Scientist: The target is a BrnT family toxin from the Patescibacteria group, possibly just one domain of it.

Target sequence: MQGLPFDISKVEGFEWDKGNLGKNEVKHGVIKDESEQVFLNRPLWIFDDEVHSKSEKRYGALGRTNKGRKLTAFFTVRKNRIRIISIRDQSKKDKKIYQKKEVKQNEKN

Starting minibinder: MIEELRELRESFNDEQKEALKNLKRLSKNKDNLSEEEWKAYYKAFFIILRAIYKRFESQGPTWTDLQENIEIMVAMQ

This is the structural model for those sequences.
Amino acid sequence: MQGLPFDISKVEGFEWDKGNLGKNEVKHGVIKDESEQVFLNRPLWIFDDEVHSKSEKRYGALGRTNKGRKLTAFFTVRKNRIRIISIRDQSKKDKKIYQKKEVKQNEKN
Amino acid sequence: MIEELRELRESFNDEQKEALKNLKRLSKNKDNLSEEEWKAYYKAFFIILRAIYKRFESQGPTWTDLQENIEIMVAMQ
């Protein structure tokens, strides 16, 4: 229960279709590969997105790309895949939160 | 913890063993992978992520905790 807001025991990858492919590149300059990289680089902080979790459970994440670009993602999990709904550069507020997670990770090491 | 991860790795089936090999091989050039290589990388990542989660889920790991354990396991090779 603590740690992760959803069961990852069946997560296999990412879901892309015409509904979300290319959207964030046009709106926010975030390409598909960068969106996927967020989940494969540490630290990654996942939280509940209570505001948007009405009919389908939705989550948020603060993370970074392979090259260190800091992104805020909102996603859902469908059919054992992560579906990115929106993703963009972290706001100033999000960067402050994420910086604290980075410091905590480094102190662990 | 390192011993628990070693024991888990030793219990891996063929799919999990192959995934771990792919993670080690592909991580060396992570920033410069082709689209096909990147897909192979994250599929392997999720195979190992799920295996580690299943073993340690009662401890309430974060995503970052699981990532750290994957890195340790890859380094054991």
């Amino acid at each position: 229960m603590q740690g992760l807001p959803f069961d990852i025991s069946k997560v296999e990858g990412f879901e892309w279709d015409k509904g979300n492919l290319g959207k964030n590149e046009v709106k926010h300059g975030v390409i598909k590969d960068e969106s996927e990289q967020v989940f494969l680089n540490r630290p990654l902080w996942i939280f509940d997105d209570e505001v948007h979790s009405k009919s389908e459970k939705r989550y948020g994440a603060l993370g970074r790309t392979n090259k260190g670009r800091k992104l805020t993602a909102f996603f859902t999990v469908r059919k054992n895949r992560i579906r990115i709904i929106s993703i963009r550069d972290q706001s100033k507020k999000d960067k402050k939160i994420y910086q604290k997670k980075e410091v905590k990770q480094n102190e662990k090491n | 913890m390192i011993e628990e991860l070693r024991e888990l790795r030793e219990s891996f089936n063929d799919e999990q063993k192959e995934a771990l090999k792919n993670l080690k091989r592909l991580s060396k050039n992570k920033d410069n992978l082709s689209e096909e290589e990147w897909k192979a990388y994250y599929k392997a990542f999720f195979i190992i992520l799920r295996a580690i989660y299943k073993r340690f889920e009662s401890q309430g790991p974060t995503w970052t905790d699981l990532q750290e354990n994957i890195e340790i396991m890859v380094a054991m090779q």

Every structure and outcome here comes from computer prediction, with nothing measured in a lab.

What does F46M/T64E do to the binder?

Colleague: It is predicted to weaken binding. The binder's Phe46 lies against the target's Val11, Glu12, Gly13, Phe14 and Ile82, whereas methionine reaches only Val11. Thr64 hydrogen-bonds to the backbone of the target's Leu44, and glutamate loses that bond, merely grazing the area. Either change could be responsible. The starting design remains the reference.

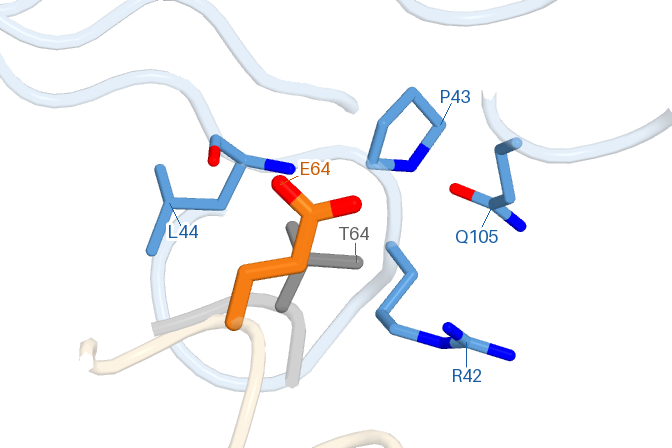
T64E beside the target's Arg42, Pro43, Leu44 and Gln105, with the old side chain gray, the new one orange and target residues blue. Here and below, any dashes link polar atoms that lie close in one sampled model; the description keeps to bonds found in a majority of the models.

Scientist: And F46V on its own?

Colleague: Predicted affinity is much lower. Valine, on the binder's third helix, touches only the target's Glu12. It is probably too short to cover the patch that the phenyl ring spans, so Phe46 stays.

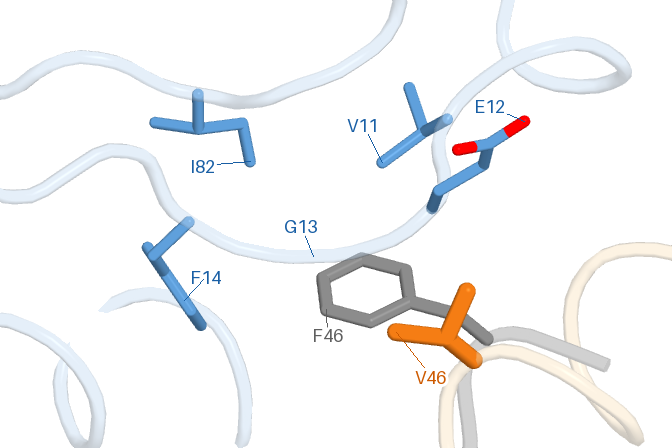
F46V with the target's Val11, Glu12, Gly13, Phe14 and Ile82.

Scientist: What about Y42V, a turn earlier on that helix?

Colleague: This candidate comes out ahead in the prediction and becomes the reference. Tyrosine contacts the target's Gly13, Phe14 and Leu40, while valine keeps only Phe14. The lost contacts don't explain the gain, though a compact hydrophobic group may fit more comfortably here.

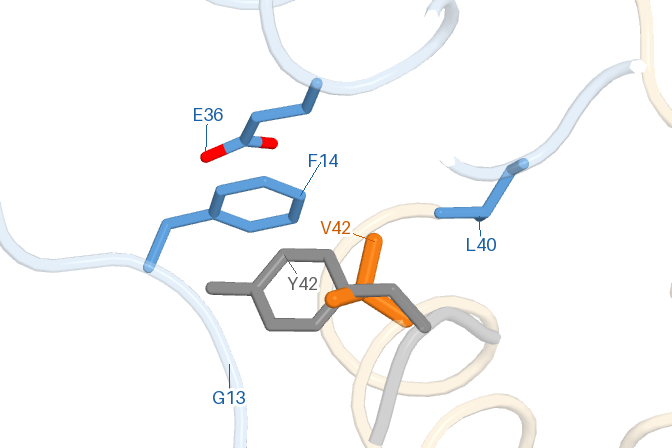
Y42V near the target's Gly13, Phe14, Glu36 and Leu40.

Scientist: How does M1P/W38R fare?

Colleague: The pair is predicted to boost binding, and both changes carry forward. Binder position 1 makes no lasting target contact with either residue. Trp38 rests on the target's Glu36, Gln37 and Leu40 and hydrogen-bonds to Glu36; arginine instead forms a salt bridge with Asp33. A positive charge plausibly suits that acidic helix, but neither change is tested alone.

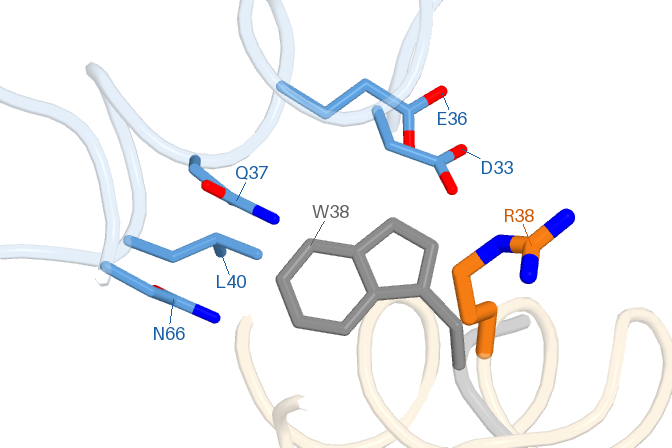
W38R with the target's Asp33, Glu36, Gln37 and Leu40.

Scientist: What happens with R50W?

Colleague: It comes out behind in the prediction, so Arg50 stays. That arginine lies along the target's Ser9 and Lys10 and hydrogen-bonds to the Val11 backbone. Tryptophan instead contacts Leu4 and Phe6 through Ser9, with a hydrogen bond to Asp7, and the binder sits in a different pose. The Val11 bond may help hold the original arrangement.

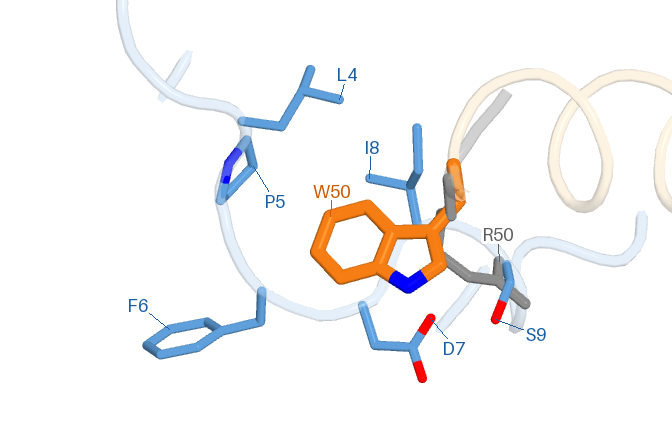
R50W near the target's Leu4 through Ser9, with the old binder laid onto the new pose.

Scientist: And K54L, further along the helix?

Colleague: Predicted affinity is about the same. Lysine has no consistent partner on the target, and leucine picks up Ser9, while the binder's Trp63 loses touch with the target's Ile8. A small polar residue probably offers leucine little to bury. The reference keeps Lys54.

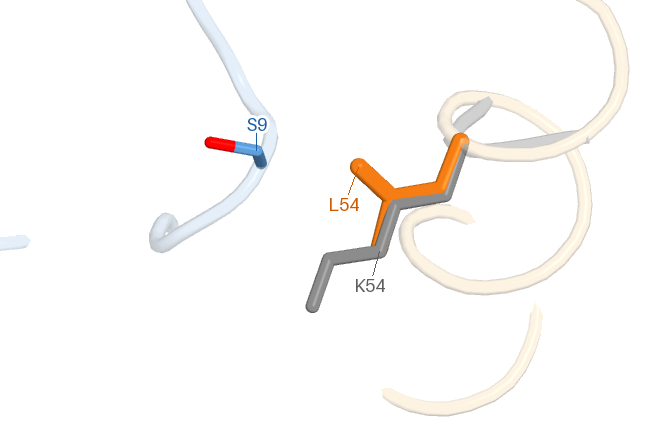
K54L next to the target's Ser9.

Scientist: Does L49M make a difference?

Colleague: Hardly any, in the prediction. Both side chains rest against the target's Ile8, so either hydrophobic residue seems to serve. The binder's Trp63 adds a contact with the target's Phe6 without evident benefit, and Leu49 stays.

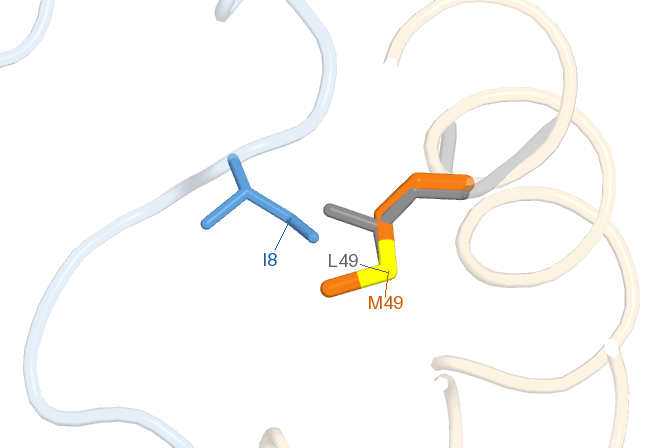
L49M against the target's Ile8.

Scientist: What about D31N, in the loop before the third helix?

Colleague: It comes out level with the reference in the prediction and isn't kept. Aspartate and asparagine both hydrogen-bond to the target's Asn66, which suggests the negative charge is dispensable.

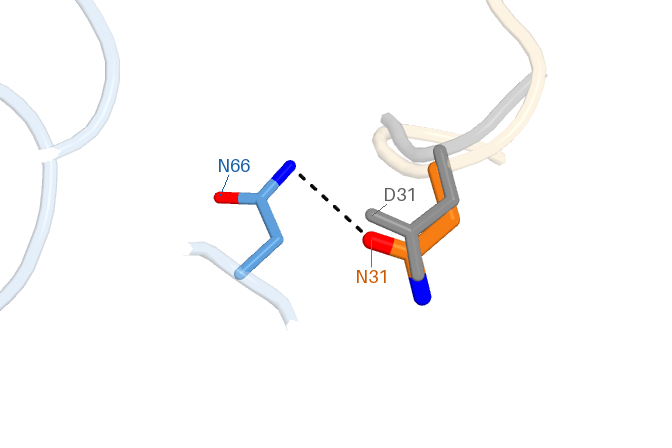
D31N beside the target's Asn66.

Scientist: Back at binder position 42, what does V42A do?

Colleague: It is predicted to diminish binding. Valine sits against the target's Phe14, which alanine only brushes. Given the tyrosine result, this spot appears to favor a modest hydrophobic side chain that is still long enough to reach. Val42 remains.

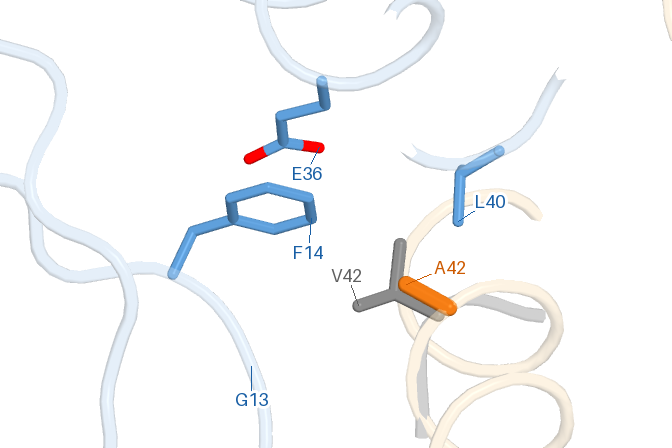
V42A near the target's Gly13, Phe14, Glu36 and Leu40.

Scientist: How about Q59H/T64Y?

Colleague: That candidate falls far behind in the prediction and is dropped. The binder's Gln59 only skims the target's Gln2, and histidine has no steady contact. Tyrosine at 64 still meets the target's Arg42 and Pro43 and adds Gln105, but loses the hydrogen bond to the Leu44 backbone. Glutamate loses it too, so I suspect that bond matters, although both replacements come with a second change.

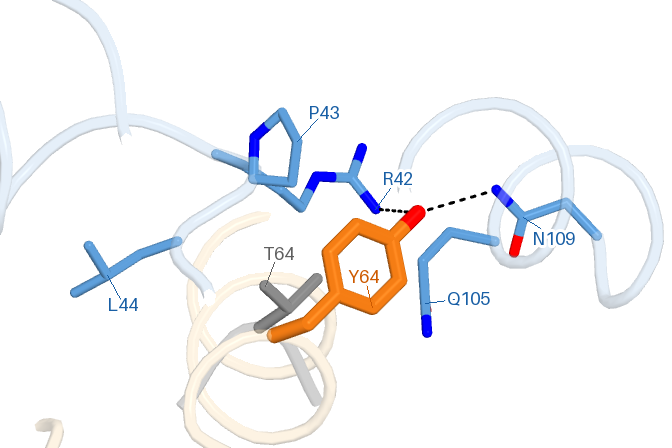
T64Y with the target's Arg42, Pro43, Leu44 and Gln105.

Scientist: And Q67W, on the binder's fourth helix?

Colleague: Predicted affinity is lower, so the reference stands. Glutamine hydrogen-bonds to the backbone of the target's Phe39 and Asn41 and leans on Arg42. Tryptophan gives up those bonds and lies against Leu40, Asn41 and Arg42. Its large, rigid ring may fit too poorly to repay the loss.

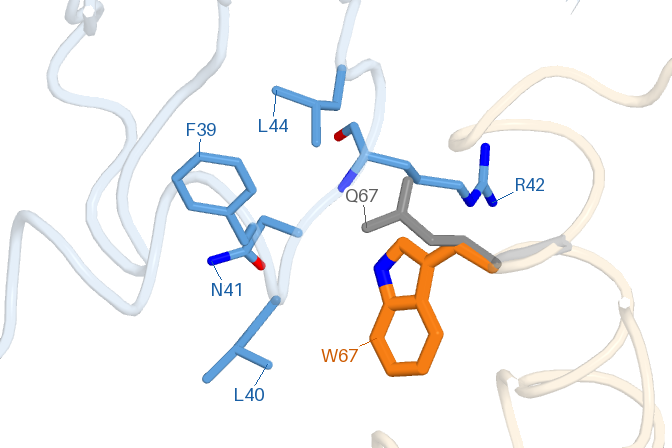
Q67W among the target's Phe39, Leu40, Asn41 and Arg42.

Scientist: What does R38M do?

Colleague: Predicted binding is essentially unchanged, and Arg38 stays. Methionine loses the salt bridge to the target's Asp33 and makes only glancing contact with Asp33, Glu36, Gln37 and Leu40. So the bridge looks optional, and the earlier gain may owe more to removing tryptophan, or to Pro1, than to adding a charge.

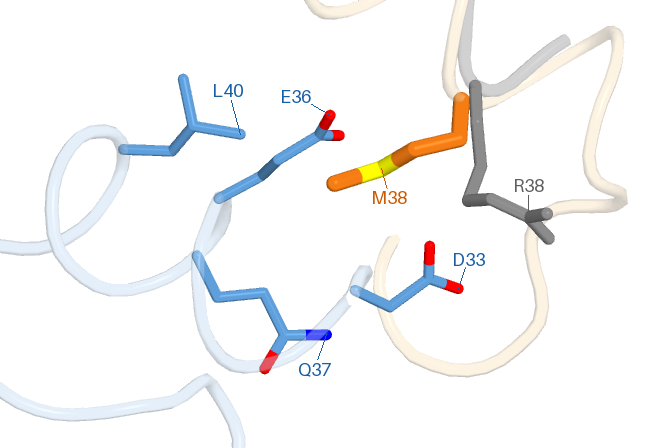
R38M with the target's Asp33, Glu36, Gln37 and Leu40.

Scientist: And F46H?

Colleague: It is predicted to weaken binding sharply. Histidine retains the target's Glu12, Gly13 and Phe14 but loses Val11 and Ile82. A smaller, more polar ring seems a poor partner for those hydrophobic side chains. The reference keeps Phe46.

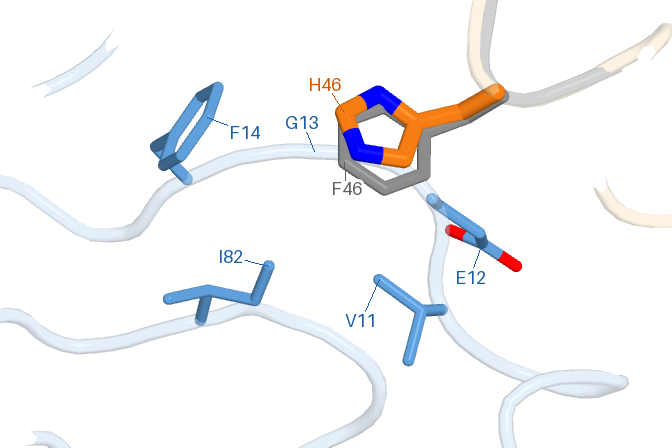
F46H with the target's Val11, Glu12, Gly13, Phe14 and Ile82.

Scientist: How does K30E/F45M compare?

Colleague: It comes out behind in the prediction, and neither change is kept. The binder's Lys30 hydrogen-bonds to the target's Asn41 and touches Asn66, whereas glutamate scarcely reaches either. Methionine at 45 keeps phenylalanine's contact with the target's Leu40. The lost hydrogen bond is a plausible cause, but the two effects can't be separated.

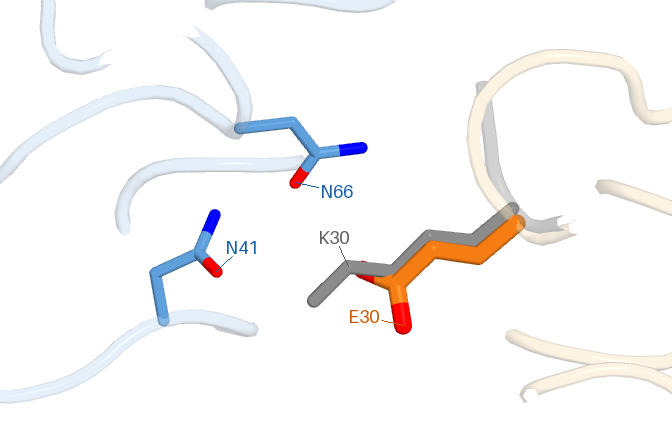
K30E near the target's Asn41 and Asn66.

Scientist: What about Q67I?

Colleague: This one is predicted to strengthen binding and becomes the reference. Like tryptophan, isoleucine gives up glutamine's backbone hydrogen bonds and contacts the target's Leu40, Asn41 and Arg42, so shape probably separates the two. The binder's Trp63 also gains the target's Phe6 and Ile82, hinting that a compact side chain lets this helix settle more snugly.

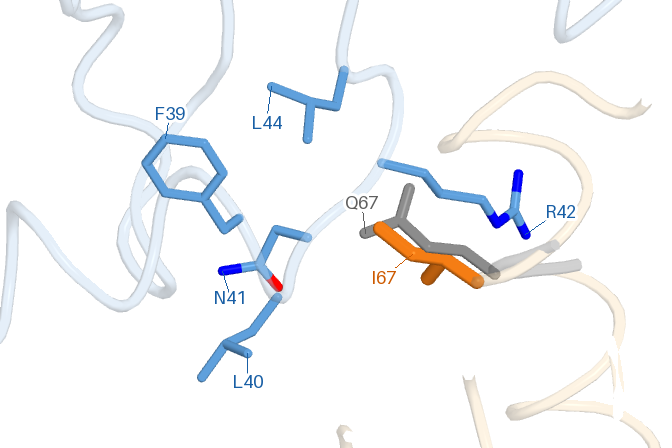
Q67I among the target's Phe39, Leu40, Asn41 and Arg42.

Scientist: And F45L/F46I?

Colleague: Predicted affinity is far lower, so both are dropped. Leucine at 45 still meets the target's Leu40, but isoleucine at 46 holds only Glu12 of the patch phenylalanine covers, and the binder's Trp63 loses the target's Ile82. The resemblance to F46V points toward position 46, though Leu45 may contribute.

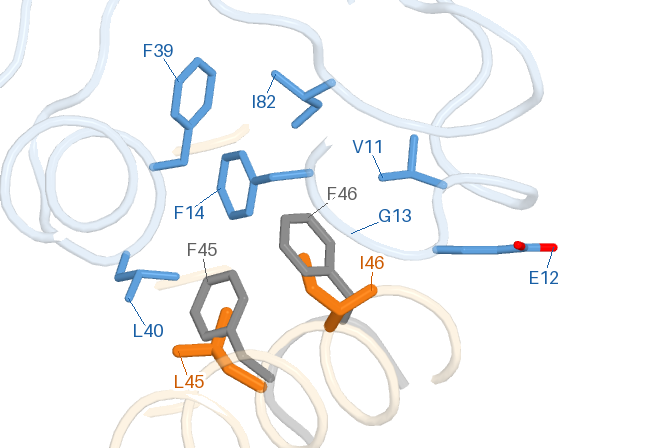
F45L/F46I with the target's Val11 through Phe14, Leu40 and Ile82.

Scientist: Which design is best overall?

Colleague: The one carrying M1P/W38R/Y42V/Q67I. It comes out far ahead of the start in the prediction, with a confidently modelled interface.

Its sequence: PIEELRELRESFNDEQKEALKNLKRLSKNKDNLSEEERKAYVKAFFIILRAIYKRFESQGPTWTDLIENIEIMVAMQ

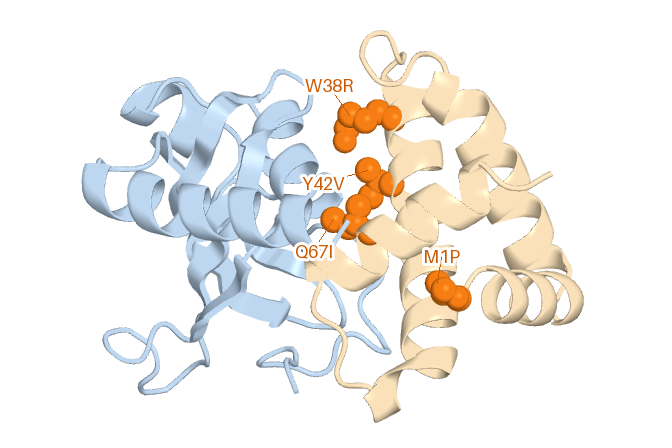
The final complex, with the target pale blue, the binder pale orange and side chains that differ from the start as orange spheres.

Scientist: So what does this target want from a binder?

Colleague: The predictions favor a hydrophobic core on the binder's third and fourth helices. Position 46 prefers phenylalanine, spanning the target's Val11 through Phe14 and Ile82. Positions 42 and 67 suit compact, branched side chains: valine against the target's Phe14, and isoleucine along its Leu40, Asn41 and Arg42. The binder's Trp63 sits among the target's Leu4, Phe6, Ile8, Phe39, Leu44, Ile46 and Ile82, though no candidate tests it.

Around that core, the predictions favor keeping the binder's Arg50 and, less certainly, Thr64, both hydrogen-bonded to the target's backbone, along with Lys30. There is more freedom at 31, 38, 49 and 54, where the single changes tried make little difference. They argue against smaller or polar replacements at 46, alanine or tyrosine at 42, and tryptophan at 50 or 67.